# Replacements in a minibinder against a copper-binding four-helix bundle

The target was a four-helix bundle copper-binding protein from *Subtercola vilae*, possibly just one domain of it.

Target sequence: MNVESLLSIVLSVEIVNAREALWAQLSECIDACAIASEAATDCADECVRFDCDAGSRSVFLLTLDCMAICDAVATSLQHFTGAYPDVTRAIVTGCRSVVETCVWAGLNAHRPGAGHLFWIASCARVERACSKLLQALDTRFEST

Starting binder sequence: MKLTKEEFKEYLRKLLKERREAAGDNASEEEIRRDEKFAEKLIEQYELAETQEEKNEVIAIAEDMLG

Predicted structure:
């Protein structure tokens, strides 16, 4: 800090901390979504290769939804400006709902393998990242 | 993290307790029952896990969903 205004320093620290907290949650959500999308692709490929029963086919359809929403969220968050935080909140909320469903459906599957568990774990990471990002958005934009 | 099944069960009880304390009066009976059911599924998956990597993934799921 090479600027020596005591009032300016106090305001600058508060603004920087809030911006860095939101930026960290955006970055984590992008990373988690990218990993979950790749893991979902791998699970979907396994389902195609192994002719699955009806329960496994329902999980297959969820891997497709997981890929789609995680790719969309990662792309949207990479272009986040804060101009339309309600739009960001809506897509992140939808993503959280999809990946939470994937975690439950994946754990209820007859026999998840190692790649299956990794996909479920990646979905759980996205759920937590979405929850934390929504909290950060509420804090930053609550008075708006 | 290398945990026996019984140590994992105790870890889950700790996570659920901390989650309840954080929620206070806001936790509904349905949310409590859902979390307990989720923990039972994780215990089943922990028993079925064949490698330490699979067990670590179950622990990570617990931490992200209940922690």
């Amino acid at each position: 800090m090479n600027v020596e205004s005591l009032l300016s320093i106090v305001l600058s620290v508060e603004i920087v901390n809030a911006r860095e907290a939101l930026w960290a949650q955006l970055s984590e959500c992008i990373d988690a979504c990218a990993i979950a999308s790749e893991a979902a692709t791998d699970c979907a490929d396994e389902c195609v290769r192994f002719d699955c029963d009806a329960g496994s086919r329902s999980v297959f359809l969820l891997t497709l939804d997981c890929m789609a929403i995680c790719d969309a969220v990662a792309t949207s968050l990479q272009h986040f400006t804060g101009a339309y935080p309600d739009v960001t909140r809506a897509i992140v909320t939808g993503c959280r709902s999809v990946v939470e469903t994937c975690v439950w459906a994946g754990l209820n599957a007859h026999r998840p393998g190692a790649g299956h568990l990794f996909w479920i774990a990646s979905c759980a990471r996205v759920e937590r990242a979405c929850s934390k990002l929504l909290q950060a958005l509420d804090t930053r934009f609550e008075s708006t | 993290m290398k945990l026996t099944k019984e140590e994992f069960k105790e870890y889950l009880r700790k996570l659920l307790k901390e989650r309840r304390e954080a929620a206070g009066d806001n936790a509904s009976e349905e949310e409590i029952r859902r979390d307990e059911k989720f923990a039972e599924k994780l215990i089943e998956q922990y028993e079925l896990a064949e490698t330490q990597e699979e067990k670590n993934e179950v622990i990570a799921i617990a931490e992200d969903m209940l922690g």

Every structure and binding outcome here came from a computed prediction, and none was measured.

## Leucine in place of Lys41, methionine in place of Leu42, glutamine in place of Glu50, arginine in place of Glu54

The predicted effect of these four replacements on binding, judged against the starting design, was a large reduction. On the binder's second helix, Lys41 had hydrogen-bonded to target Asn108, and Leu42 had packed on target Leu107. (Throughout, residues numbered 100 and above are the target's, and lower numbers are the binder's.) The binder shifted, and both new side chains settled on Leu117. Gln50, in a loop, lost the salt bridge to Arg111, while position 54 on the third helix moved from Leu117 to Ala114. The Arg34 salt bridge to Glu100 broke too. No single replacement could be blamed, and the starting design remained the incumbent.

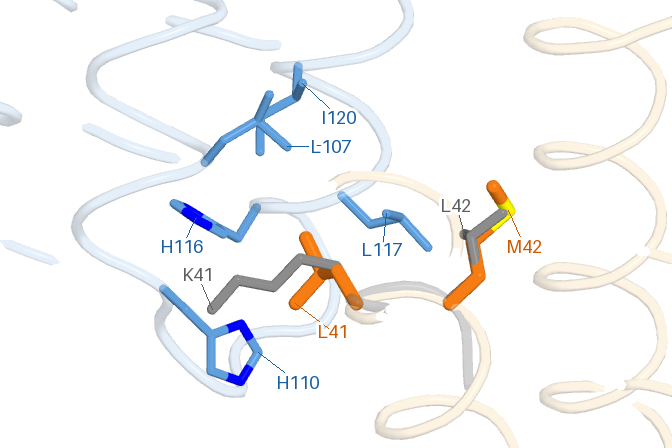
Leucine in place of Lys41 and methionine in place of Leu42 near Leu107 and Leu117, with the old binder laid onto the new pose, old side chains gray, new ones orange and target residues blue. Only one of the repeated predictions is pictured each time, with dashes for its possible hydrogen bonds; some don't hold up in repeat predictions, and the text doesn't count them.

## Lysine in place of Arg34

With lysine in place of Arg34, predicted binding was about the same as for the incumbent. This second-helix position kept its salt bridge to Glu100 and its packing on Trp104, as suits another positive charge on a long stem. The Lys41 hydrogen bond to Asn108 vanished at no evident cost. The mutant was not kept.

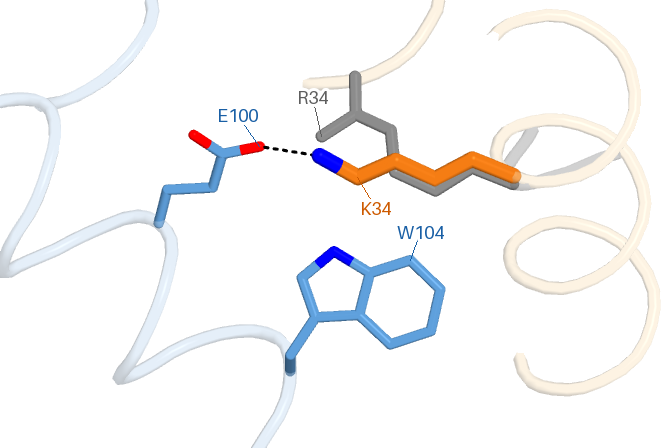
Lysine in place of Arg34, with Glu100 and Trp104.

## Aspartate in place of Glu63

Aspartate in place of Glu63 likely left complex formation unaffected. Glu63, on the third helix, had only grazed Arg128, and Asp63 reached it through a backbone hydrogen bond. The side chain apparently mattered little, and the incumbent stayed.

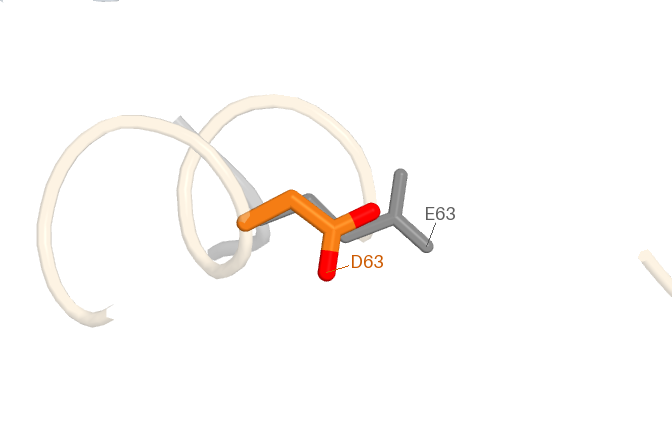
Aspartate in place of Glu63, with no target residue close enough to draw.

## Isoleucine in place of Phe38, glutamate in place of Gln45, phenylalanine in place of Glu54, lysine in place of Glu57

In the prediction, this mutant seemed to bind less strongly than the incumbent. Phe38, on the second helix, had covered Val103, Trp104 and Leu107, whereas the shorter isoleucine reached only Leu107. Further along that helix, position 45 left Leu107 and Pro112 for Gly113 and Leu117. Phe54 met Ala114 instead of Leu117, and Lys57 lost the third helix's hold on Leu117 and Phe118. The pose shifted and the Glu100 salt bridge broke. Thinner hydrophobic coverage may have contributed, and the set was dropped.

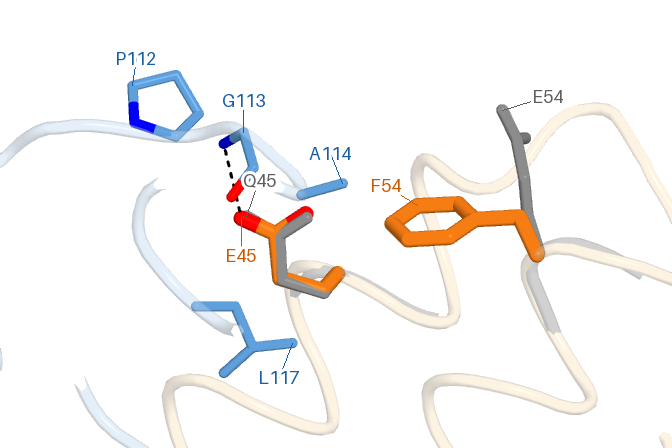
Glutamate in place of Gln45 and phenylalanine in place of Glu54 near Gly113, Ala114 and Leu117, with the old binder laid onto the new pose.

## Tryptophan in place of Phe38, phenylalanine in place of Leu42, alanine in place of Glu54, arginine in place of Glu57

This combination was worth a look because it sharply impaired predicted binding. The larger rings at 38 and 42 found only the partners their predecessors already had. Ala54 lost steady contact, and Arg57 traded Leu117 and Phe118 for Ala114. As the binder shifted, Ile61 came off Ile120 and Ala124. Added bulk and lost third-helix contacts were both plausible causes, and the incumbent stood.

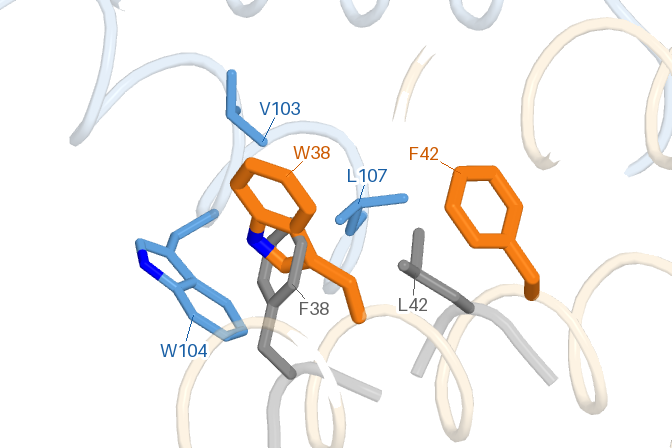
Tryptophan in place of Phe38 and phenylalanine in place of Leu42, with Val103, Trp104 and Leu107.

## Asparagine in place of Asp64

The computed effect of asparagine in place of Asp64 was an improvement in binding over the incumbent. Both residues, late in the third helix, packed on Ala124, Arg125 and Arg128, and Ile61 now also touched Leu107. An acid might look ideal beside two arginines, but the aspartate had formed no salt bridge. A neutral amide of similar size may have been cheaper to shield from water, though the contacts did not settle that. This mutant became the incumbent.

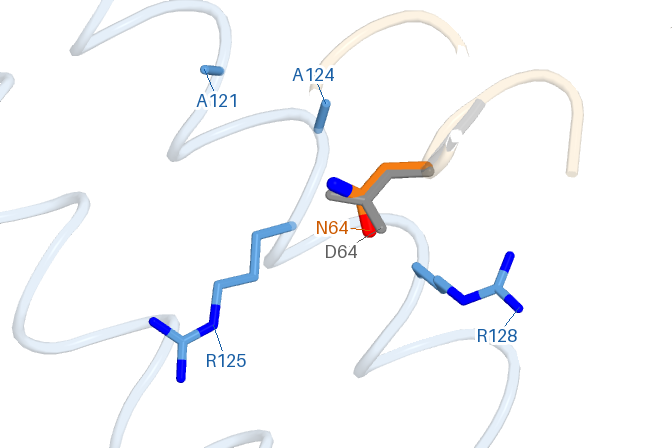
Asparagine in place of Asp64, with Ala124, Arg125 and Arg128.

## Alanine in place of Leu48

With alanine in place of Leu48, modelled binding roughly matched the incumbent's. Leucine on the second helix had rested on Pro112, which alanine scarcely reached, while Gln45 gained a hydrogen bond to His110. The proline contact looked dispensable, but Leu48 was retained.

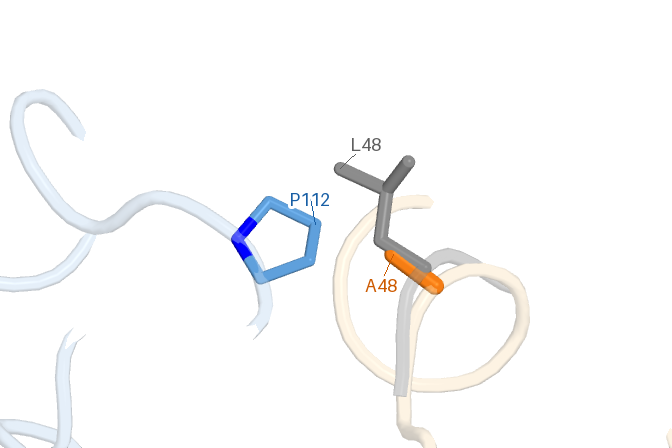
Alanine in place of Leu48, with Pro112.

## Phenylalanine in place of Met65

Phenylalanine in place of Met65 likely disfavored complex formation, and by a wide predicted margin. The ring, near the end of the third helix, kept methionine's contacts with Val103, Ala124 and Glu127 and added Glu100. However, Gln45 lost its Leu107 backbone hydrogen bond and its packing on His110, and Leu48 left Pro112. A rigid ring may have fitted poorly where flexible methionine could adapt. Met65 stayed.

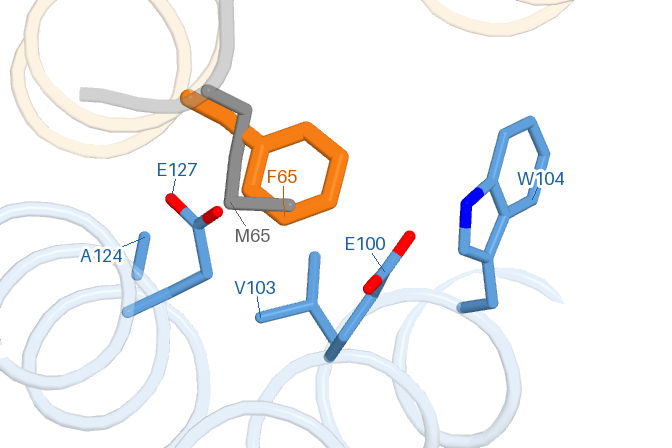
Phenylalanine in place of Met65, with Glu100, Val103, Ala124 and Glu127.

## Lysine in place of Phe38, histidine in place of Gln45, leucine in place of Glu54, alanine in place of Glu63

This mutant appeared, by prediction, to bind far less strongly than the incumbent. Lys38 held only Trp104, giving up Val103 and Leu107. His45 kept the Leu107 backbone hydrogen bond and packed on Leu107 and Pro112 instead of His110. Leu54 added Ala114 to Leu117, and Ala63 kept the backbone bond to Arg128. Putting a charge against the hydrophobic patch at 38 was the natural suspect, but it was not tested alone. None of the four was adopted.

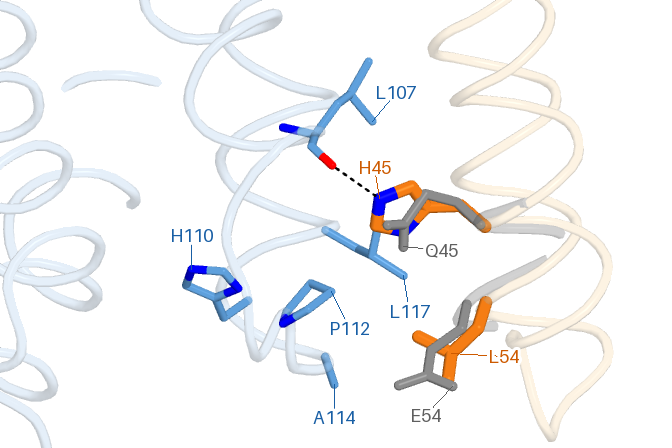
Histidine in place of Gln45 and leucine in place of Glu54, with Leu107, Pro112, Ala114 and Leu117.

## Glutamine in place of Asn64

Glutamine in place of Asn64 deserved attention because it greatly weakened computed binding. The amide, now one carbon further out, still met Ala124 and Arg125 but lost Arg128, and Glu57 came off Ala121. Since the functional group was unchanged, length seemed to matter here. Asn64 was kept.

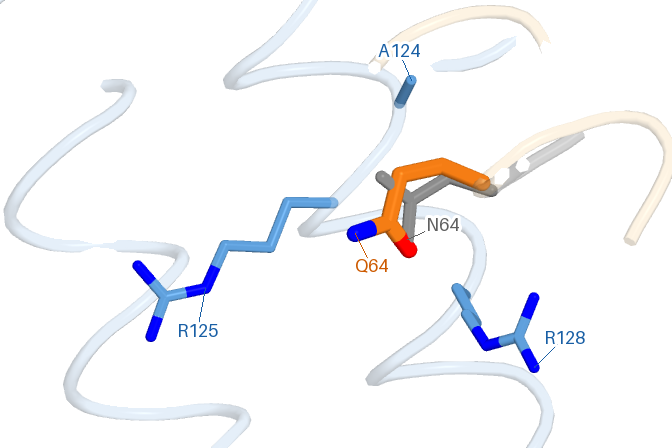
Glutamine in place of Asn64, with Ala124, Arg125 and Arg128.

## Leucine in place of Ile61

The predicted effect of leucine in place of Ile61 was a large reduction in binding relative to the incumbent. Isoleucine, on the third helix, had nestled among Leu107, Ile120, Ala121 and Ala124. The mutant could not be placed reliably on the target, so it had no contacts to interpret. As the two residues are isomers, branching shape may have been decisive. Ile61 remained.

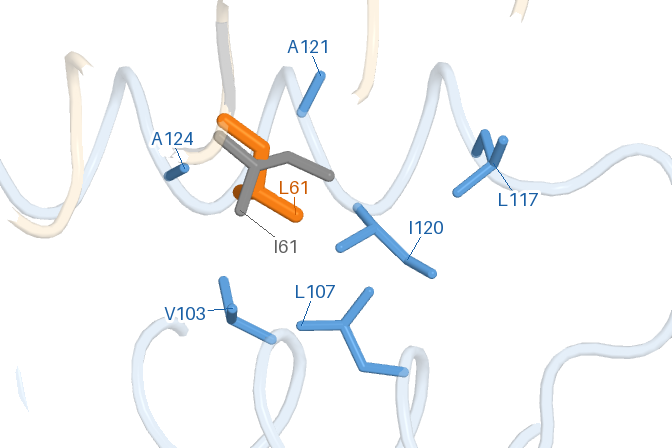
Leucine in place of Ile61, laid onto the earlier design's pose, near Leu107, Ile120, Ala121 and Ala124.

## Isoleucine in place of Asn64

With isoleucine in place of Asn64, binding was expected to be much weaker than for the incumbent. It packed on Ala124 and Arg125 but held Arg128 only by a backbone hydrogen bond, and Ile61 lost Leu107. A branched hydrocarbon probably suited this arginine-lined spot less well than a compact polar group. The replacement was discarded.

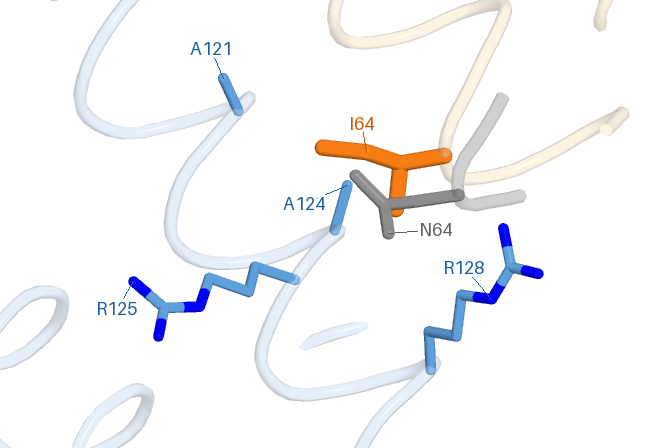
Isoleucine in place of Asn64, with Ala124, Arg125 and Arg128.

## Glutamate in place of Asn64

Glutamate in place of Asn64 was predicted to disfavor complex formation strongly. Like glutamine, it kept Ala124 and Arg125 and lost Arg128, and its charge brought no salt bridge. Ile61 also came off Ala124. The longer side chain again seemed a poor fit, and the incumbent held.

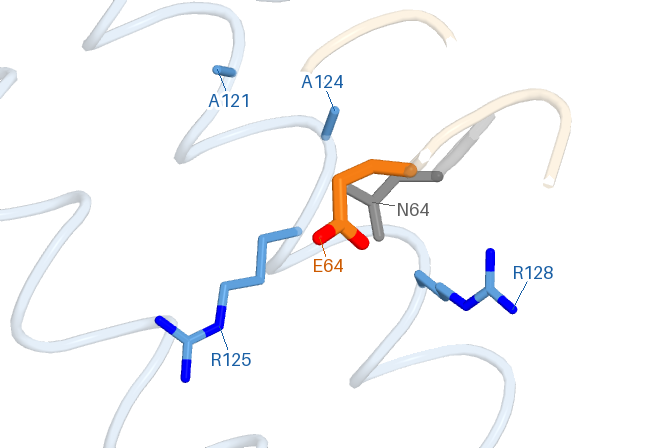
Glutamate in place of Asn64, with Ala124, Arg125 and Arg128.

## Aspartate in place of Leu48, arginine in place of Glu54, aspartate in place of Glu57, aspartate in place of Gly67

It seemed from the modelling that this mutant bound less strongly than the incumbent. Asp48 lost Pro112, but Arg54 kept Leu117, Asp57 kept Leu117, Phe118 and Ala121, and the terminal residue still only brushed Arg128. Elsewhere, Lys41 and Gln45 lost contacts with Leu107. Because alanine at 48 had been tolerated, losing Pro112 was an unlikely full explanation. The set was not carried forward.

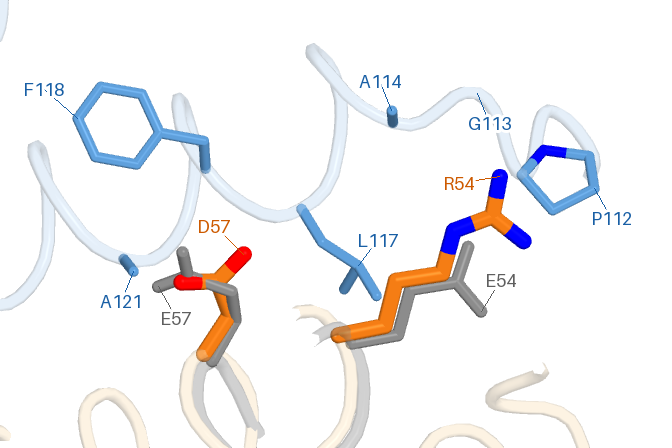
Aspartate in place of Glu57 and arginine in place of Glu54, with Leu117, Phe118 and Ala121.

## Phenylalanine in place of Arg34

Phenylalanine in place of Arg34 was instructive because it impaired predicted binding. The ring still packed on Trp104 but could not form the salt bridge to Glu100. Given that lysine had preserved both contacts and cost nothing, the positive charge probably mattered. Arg34 stayed in the incumbent.

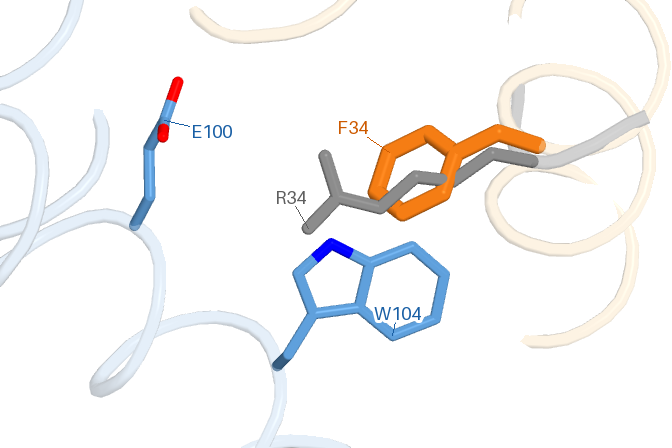
Phenylalanine in place of Arg34, with Glu100 and Trp104.

## Tyrosine in place of Gln45

The modelled effect of tyrosine in place of Gln45 was a steep reduction in binding. Glutamine had hydrogen-bonded to the backbone of Leu107 and His110. Tyrosine bonded to the backbone of Gly106, Leu107 and Arg111 and packed on Leu107, Pro112 and Leu117. Despite that richer local network, Arg34 lost its salt bridge and Ile61 lost Leu107, so the long ring may have been accommodated at their expense. It was not kept.

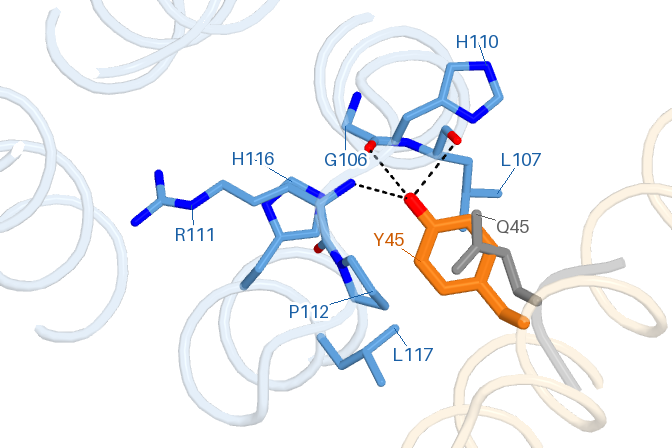
Tyrosine in place of Gln45, with Gly106, Leu107, Arg111, Pro112 and Leu117.

## Lysine in place of Arg34, leucine in place of Lys37, methionine in place of Phe38, histidine in place of Gln45

With these four second-helix replacements, predicted binding was stronger than for the incumbent. Lys34 preserved the Glu100 salt bridge, and Leu37 packed on Trp104, which Lys37 had hardly reached. Met38 covered Val103, Trp104 and Leu107 as phenylalanine had. His45 kept the Leu107 backbone bond and exchanged His110 for packing on Leu107 and Pro112. Ile61, meanwhile, lost Leu107 and Ala124.

Better hydrophobic enclosure of Trp104 was a plausible reason, but the credit belonged to the group: Lys34 alone had been neutral, and His45 had also appeared in a much poorer mutant. All four entered the new incumbent.

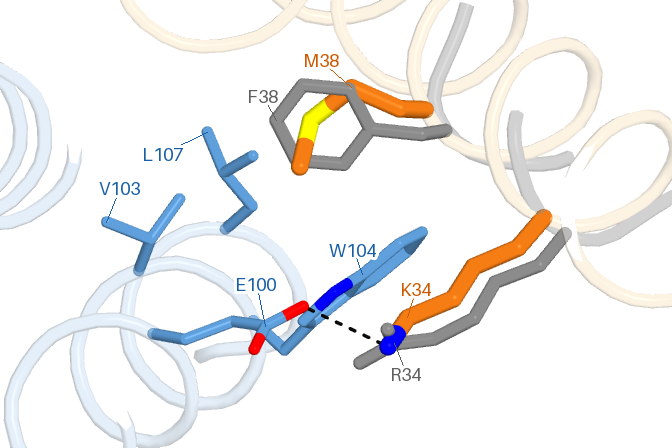
Methionine in place of Phe38 and lysine in place of Arg34, with Glu100, Val103, Trp104 and Leu107.

## Methionine in place of Lys41

Methionine in place of Lys41 likely disfavored complex formation, with a large predicted drop. Lysine had lain on Leu107 and hydrogen-bonded to Asn108. Methionine kept Leu107 but turned to His116, Leu117 and Ile120, and the binder shifted, separating Lys34 from Glu100 and Met38 from Trp104. The earlier mutant containing Leu41 had also shifted toward Leu117, suggesting that a hydrophobic residue here drew the helix out of position. Lys41 stayed.

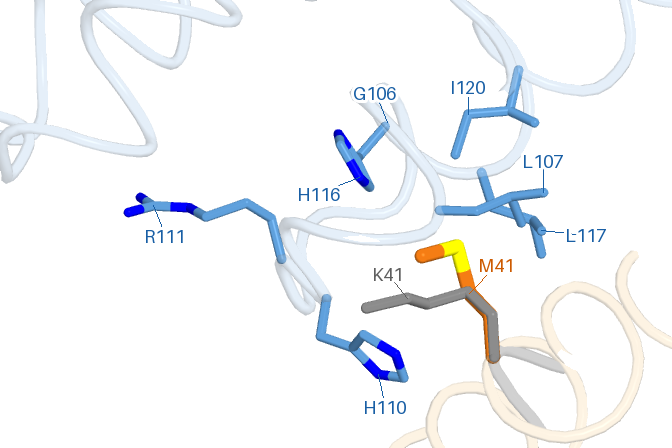
Methionine in place of Lys41 near Leu107, His116, Leu117 and Ile120, with the old binder laid onto the new pose.

## What the target wanted from a binder

The best design overall carried Lys34, Leu37, Met38, His45 and Asn64. It had a confidently modelled interface and was predicted to bind better than the start.

Final binder sequence: MKLTKEEFKEYLRKLLKERREAAGDNASEEEIRKDELMAEKLIEHYELAETQEEKNEVIAIAENMLG

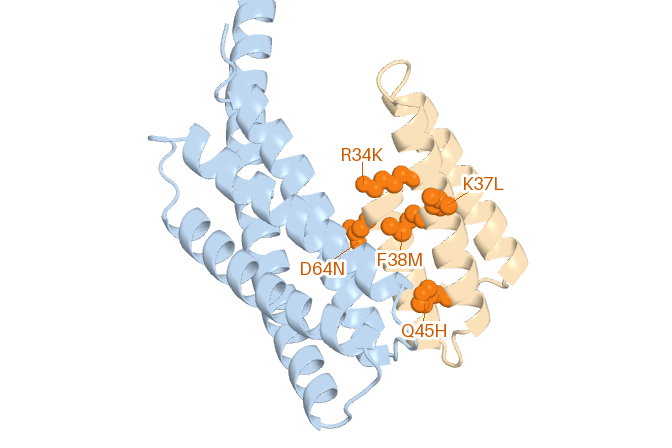
The whole final complex, with the target pale blue, the binder pale orange and side chains that differ from the start as orange spheres.

On the binder's second helix, the predictions favored a positive charge at 34 for Glu100, and hydrophobic residues at 37, 38 and 42 over Val103, Trp104 and Leu107. Both phenylalanine and methionine spanned that patch from 38. Position 41 did best as lysine, and 45 accepted glutamine or histidine, each bonding to the Leu107 backbone.

On the third helix, Glu54, Glu57 and Val58 covered Leu117, although none was varied alone. The predictions favored isoleucine at 61 against Ile120 and Ala121, compact neutral asparagine at 64 beside Arg125 and Arg128, and flexible methionine at 65. Positions 48 and 63 tolerated the smaller residues tried singly.

The predictions argued against removing the charge at 34, a hydrophobic residue at 41, tyrosine at 45, leucine at 61, longer or hydrophobic side chains at 64, and phenylalanine at 65. Extra local contacts were a poor guide when they came with losses elsewhere along the interface.